# Mutational analysis of a minibinder against an SD-repeat B domain protein

The binder covered a strand-rich surface and its adjoining loops on an SD-repeat containing protein B domain-containing protein from the FCB group. All structures, and all gains, losses and null effects on binding, were computed rather than measured.

Target sequence: MNSGPSFGGTASIDGGVSVDASPWPGLAGWCVELSGPVSATAVTDASGAYLFFGLPAGTYTVCETVQPGWHQTFPTSGPTCATGFGWTTTLLEGRGNSYIDFWNLTP

Starting binder, 67 residues: MSREELEIRLKQLLKMLDNQTEELAEFIEELAAKGNPSDQDIKILERRIIRLSDLIVKIIEIIEALQ

Co-folded model of the target and the binder:
Amino acid sequence: MNSGPSFGGTASIDGGVSVDASPWPGLAGWCVELSGPVSATAVTDASGAYLFFGLPAGTYTVCETVQPGWHQTFPTSGPTCATGFGWTTTLLEGRGNSYIDFWNLTP
Amino acid sequence: MSREELEIRLKQLLKMLDNQTEELAEFIEELAAKGNPSDQDIKILERRIIRLSDLIVKIIEIIEALQ
Repeated sequence: MNSGPSFGGTASIDGGVSVDASPWPGLAGWCVELSGPVSATAVTDASGAYLFFGLPAGTYTVCETVQPGWHQTFPTSGPTCATGFGWTTTLLEGRGNSYIDFWNLTP
Repeated sequence: MSREELEIRLKQLLKMLDNQTEELAEFIEELAAKGNPSDQDIKILERRIIRLSDLIVKIIEIIEALQ
């Protein structure tokens, strides 16, 4: 359920899925989908965090799957995902891109 | 989790720490340069600080597990 093994590279992507209301609790068990030079899925941990490690350099799209009863409030623009918007991010070997975050609310 | 697995996980978290810290500092510099941060800017800053704090807790847990 968490991110899988290395994909033969040295780059990484990390971020979190959270409630868009103070005190910003993380949302555990949410799926985050990565597509680009490789494809992968991660599941957020108890703090709402996810990590894709060992990625080759390149341009990736990162999407969350918004769970029933919720709606995404951040990001407010970007690539269209199956549920809500996502991120396009470009990785360099040996580098990581952090704070690829998603905020959500429930009624 | 084996000691080897814990050490691999720690390396991953330390790389995340380096990245998160660098990006947070860059964001703060951007806010300082533009001045007059918006409500959205403050939300982003708070959320990033909380994310970094959560990471530090995970790192501490690994260090304790390695003892």

Binder helix 1 ran from target L51 and F53 past D14 to Y99. Helix 2 lay against target W24, W103 and Y99, and formed salt bridges with target D20 and D45. Each step mutated the working design, meaning the best design up to that point.

## 1. L24N + E46V + R48W

L24N + E46V + R48W seemed to hurt predicted binding and was discarded. N24 added a hydrogen bond to target Y99, and W48 retained the arginine's contacts with that tyrosine. However, V46 scarcely reached target W24, against which glutamate had packed, and binder K43 also left that ring. Poorer coverage of the tryptophan may have contributed, but no mutation was isolated.

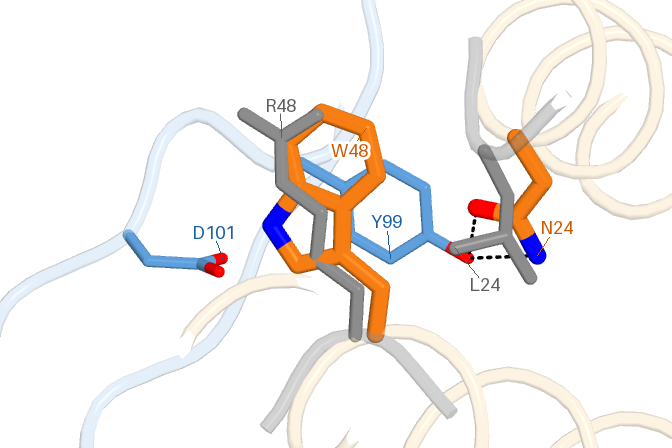
R48W and L24N near target Y99 and D101, with old side chains in gray, new ones in orange and target residues in blue. Only one of the repeated predictions is pictured each time, with dashes for its possible hydrogen bonds; some don't hold up in repeat predictions, and the text doesn't count them.

## 2. L52S

L52S was modeled and appeared to leave binding unaffected, so it was not kept. On helix 2, serine replaced a glancing contact with target Y99 by a hydrogen bond. Binder R48 lost its backbone hydrogen bond to that residue and binder Q12 left target F53, possibly offsetting the gain.

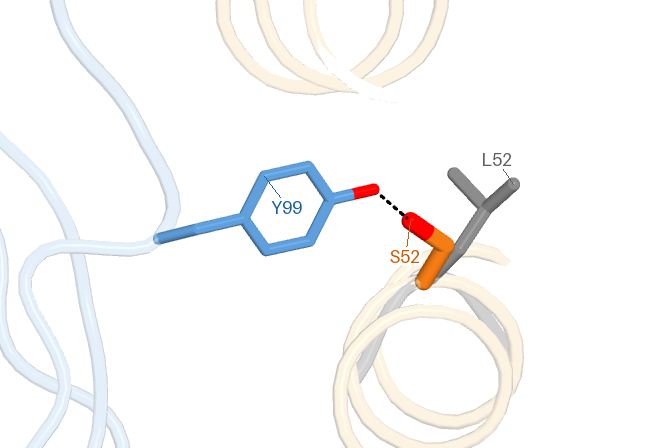
L52S beside target Y99.

## 3. K11Y + K15F + R47L

K11Y + K15F + R47L was predicted to benefit binding and became the working design. On helix 1, Y11 reached target F53, whereas lysine had made no lasting contact. F15 exchanged a hydrogen bond to the target T10 backbone for packing against target S12, F53, G94 and R95. On helix 2, L47 stayed against target W24 and W103 and also touched D101.

Binder N19 gained a hydrogen bond to the target G96 backbone, and binder R51 gained a salt bridge with target D101 while releasing the target S47 backbone. Uncharged side chains plausibly suited these aromatic patches, although the gain could not be assigned to one mutation.

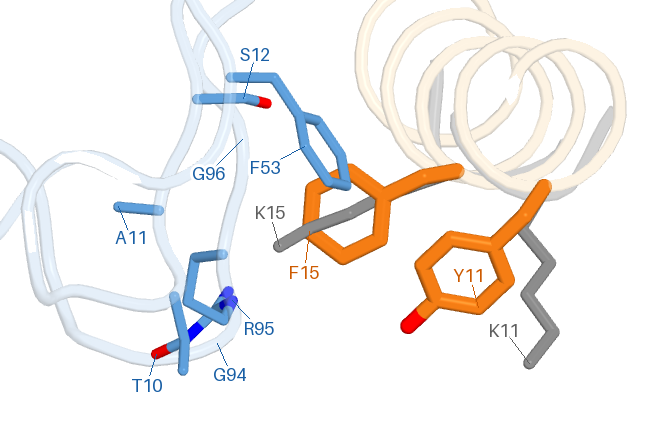
K15F and K11Y near target T10, S12, F53, G94 and R95.

## 4. L47Y

L47Y seemed not to matter for predicted binding, and leucine stayed. Tyrosine preserved the packing against target W24, D101 and W103 and added hydrogen bonds to target S18 and D101. Binder R51 lost its own bond to S18, and binder Q20 and E46 also lost hydrogen bonds, suggesting an even trade.

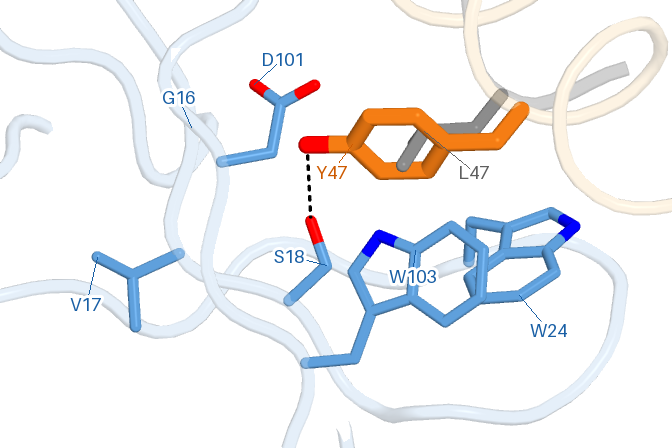
L47Y among target S18, W24, D101 and W103.

## 5. L47I

As modeled, L47I left binding about the same and was set aside. Isoleucine lost contact with target D101 but still lay against target W24 and W103. The tryptophan pair apparently accepted either branched hydrocarbon.

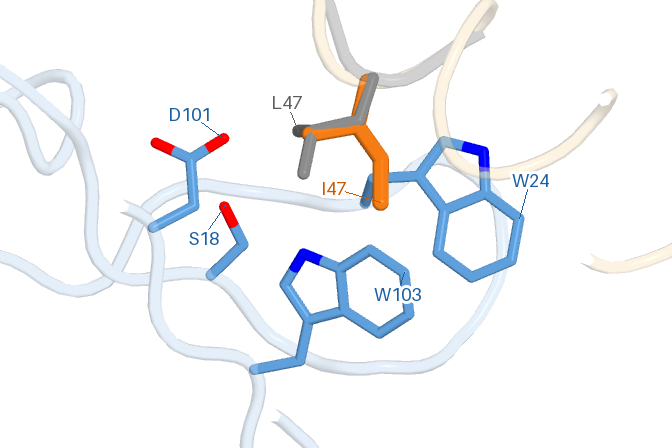
L47I near target S18, W24, D101 and W103.

## 6. K58E

K58E was predicted to be neutral relative to the working design and was not adopted. On helix 2, it removed a salt bridge with target D45 and a hydrogen bond to target S47, leaving like charges close together. The contacts did not explain this tolerance.

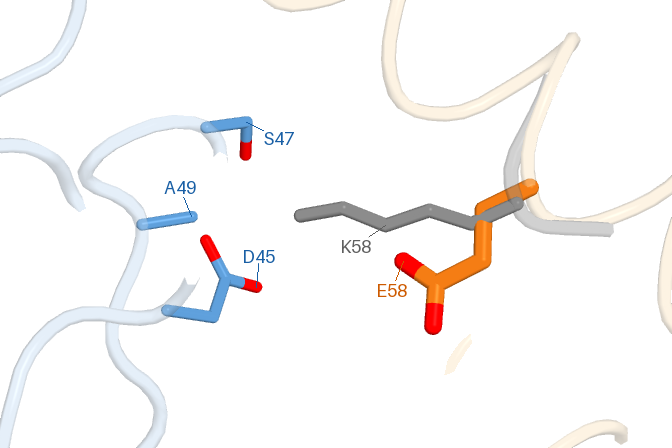
K58E near target D45, S47 and A49.

## 7. S2T + R9Q + D54I

S2T + R9Q + D54I made no evident difference to computed binding and was dropped. Loop position 2 had no persistent target contact with either side chain. Q9 gave up a marginal contact with target L51, and I54, like the aspartate, only brushed target S47. All three positions appeared peripheral.

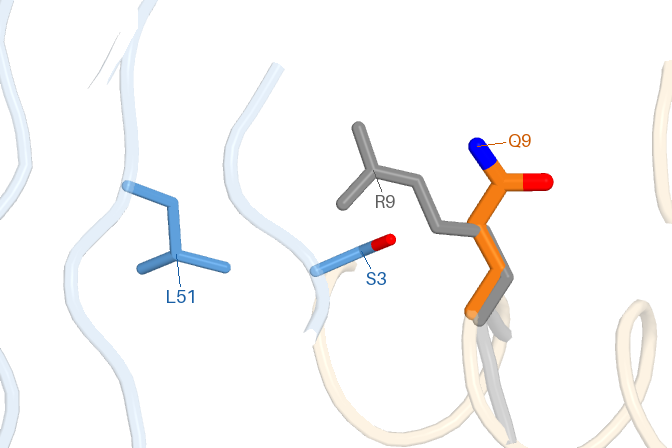
R9Q near target S3 and L51.

## 8. F15L + E22S + L24F

In the model, F15L + E22S + L24F appeared to impair binding and was rejected. L15 held target S12 but lost F53, G94 and R95. S22 lost a faint contact with target R95, and F24, like the leucine, only grazed target Y99. Binder Y11 also left target F53, and binder N19 moved its hydrogen bond from target G96 to S12. Helix 1 may have fitted less well, but the mutations' effects could not be separated.

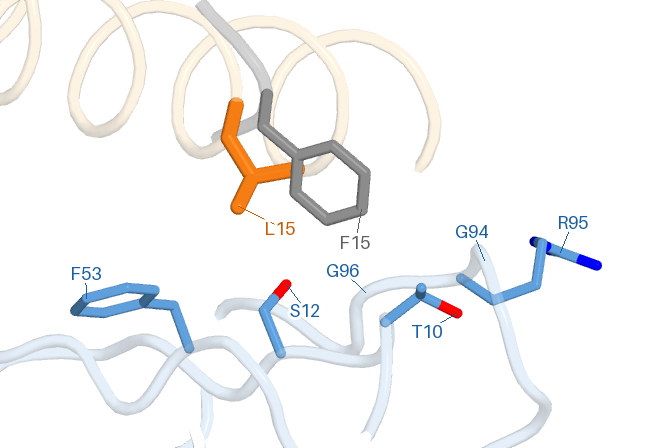
F15L near target S12, F53, G94 and R95.

## 9. M16V

M16V was predicted to favor binding and was carried forward. Valine packed against target D14 and L51, as methionine had, while binder Q12 lost contact with L51. A compact, less flexible side chain may have fitted this part of helix 1 better, but the contacts alone did not account for the gain.

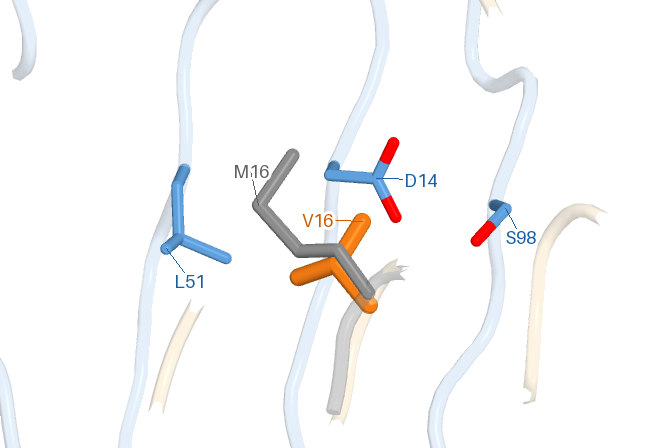
M16V near target D14, L51 and S98.

## 10. E29Q + L47Y + I50Q

E29Q + L47Y + I50Q seemed not to alter predicted binding and was not retained. Position 29 remained outside the interface. Y47 gained a hydrogen bond to target S18 as binder R51 lost its own, and Q50 largely withdrew from target P23 and W24, where isoleucine had packed. Gains and losses may have cancelled.

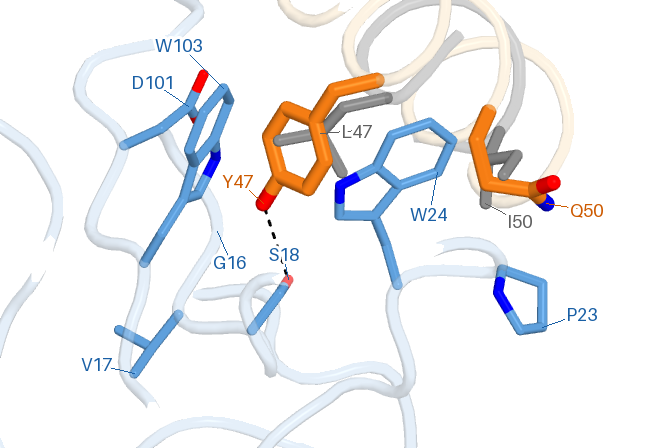
L47Y and I50Q near target S18, P23, W24 and W103.

## 11. R9G + V16T + R48Y

Modeled binding appeared unaffected by R9G + V16T + R48Y, and the working design stood. G9 lost a slight contact with target L51. T16, similar to valine in shape but polar, kept target D14 and lost L51. Y48 packed against target Y99 as arginine had and added a backbone hydrogen bond to it, perhaps compensating.

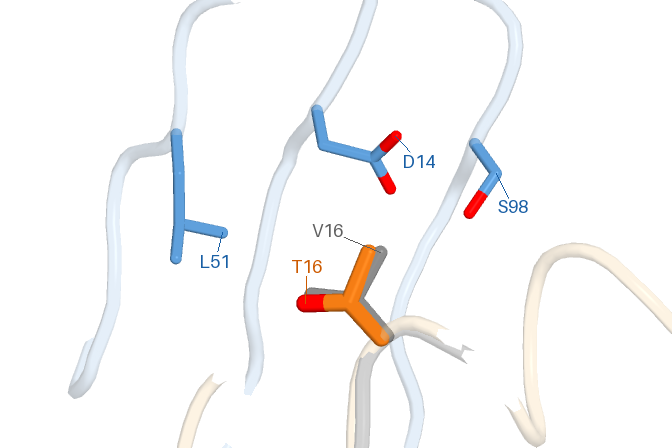
V16T near target D14, L51 and S98.

## 12. L17H + L47Y + I50Q

L17H + L47Y + I50Q was computed to be neutral for binding and was set aside. Neither leucine nor histidine at position 17 steadily engaged the target. As in step 10, Y47 bonded to target S18 while Q50 surrendered packing against target P23 and W24. Binder E46 also lost its hydrogen bonds to target S22 and W24.

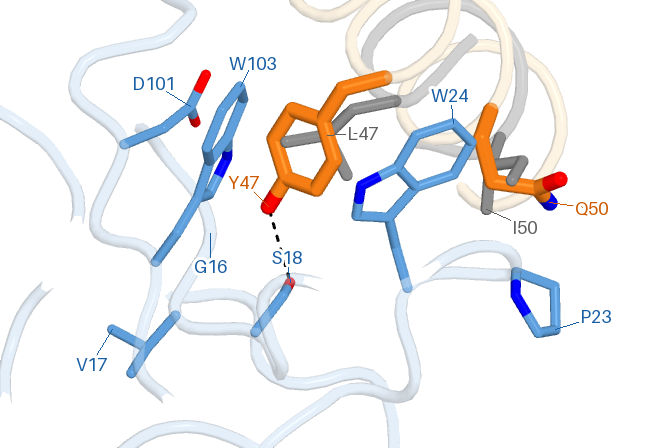
L47Y and I50Q beside target S18, P23, W24 and D101.

## 13. L47Y

L47Y, now alone in the V16 background, seemed to leave predicted binding unchanged and was not kept. Tyrosine added hydrogen bonds to target S18 and D101, but binder E46 lost its hydrogen bond to target W24 and binder I50 its packing there. The larger ring apparently gained contacts at its neighbors' expense.

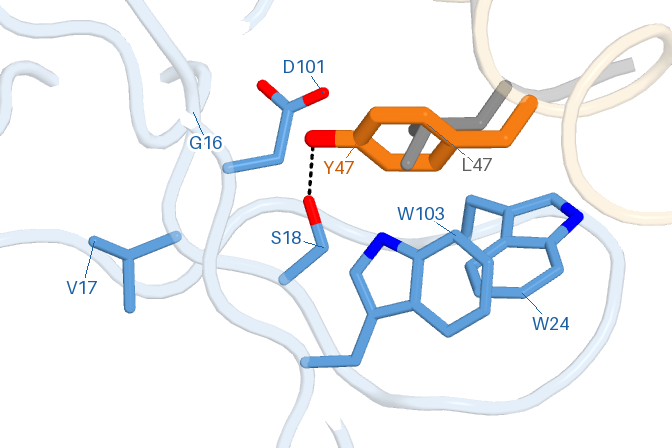
L47Y near target S18, W24, D101 and W103.

## 14. E64K

E64K appeared to have no effect on modeled binding and was dropped. Neither side chain made sustained target contact from this position near the end of helix 2, which probably explained the indifference to charge.

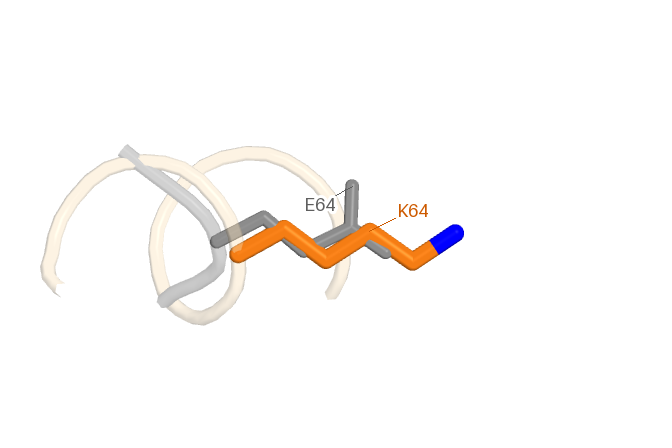
E64K, with no target residue close enough to be drawn.

## 15. E46D

Relative to the working design, E46D was predicted to be neutral, and glutamate stayed. The shorter aspartate kept the hydrogen bond to target W24 but lost the packing against that ring and the bond to target S22. Binder I50 also left target P23. These loop contacts seemed dispensable.

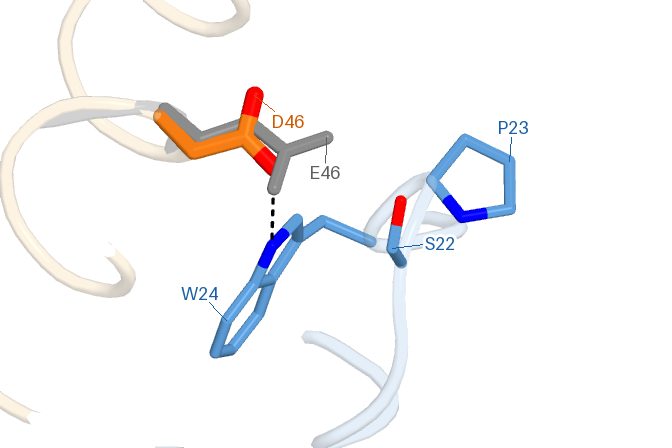
E46D beside target S22, P23 and W24.

## 16. F15K

F15K seemed to make little difference to predicted binding and was not adopted. The restored lysine packed against target F53, presumably through its aliphatic stem, but lost the phenylalanine's contacts with target S12, G94 and R95. The ring therefore appeared unnecessary in this background, which cautioned against attributing steps 3 and 8 to position 15 alone.

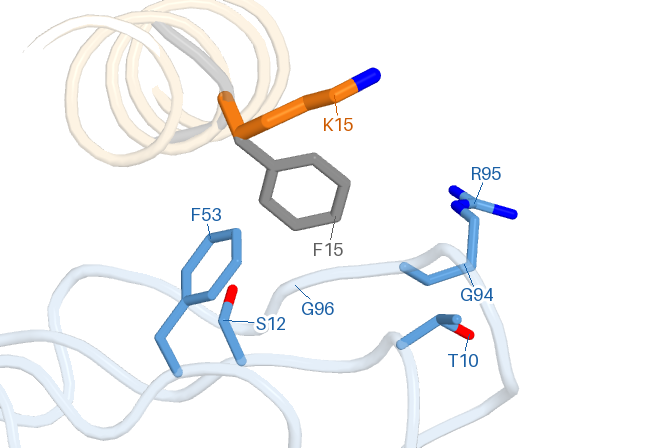
F15K near target S12, F53, G94 and R95.

## Final design and target preferences

The best design arose in step 9 and carried K11Y + K15F + M16V + R47L. It was predicted to bind far better than the starting design, with a confidently modeled interface.

Final sequence: MSREELEIRLYQLLFVLDNQTEELAEFIEELAAKGNPSDQDIKILELRIIRLSDLIVKIIEIIEALQ

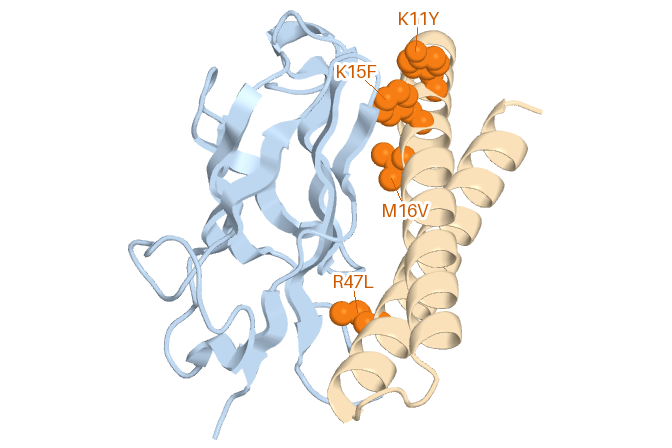
The final complex, with the target in pale blue, the binder in pale orange and side chains that differ from the start as orange spheres.

On binder helix 1, the predictions favored a compact valine at position 16 against target D14 and L51, the only improvement traced to a single mutation. They also favored designs with Y11 against target F53, accompanied by phenylalanine or lysine at position 15. On helix 2, position 47 between target W24 and W103 accepted leucine, isoleucine or tyrosine about equally.

Polar contacts completed the modeled interface: binder N19 and E23 bonded to the target backbone at G96 and S98, binder Q20 to target D14, binder K43 to target D20, and binder R51 to target S18 and D101. These binder positions were never mutated, so their requirements remained untested.

The predictions did not reward extra hydrogen bonds from positions 47 or 52, and they tolerated charge reversal at positions 58 and 64. They argued against L24N + E46V + R48W and F15L + E22S + L24F, combinations that both replaced binder L24 and that thinned the packing against target W24 and F53, respectively.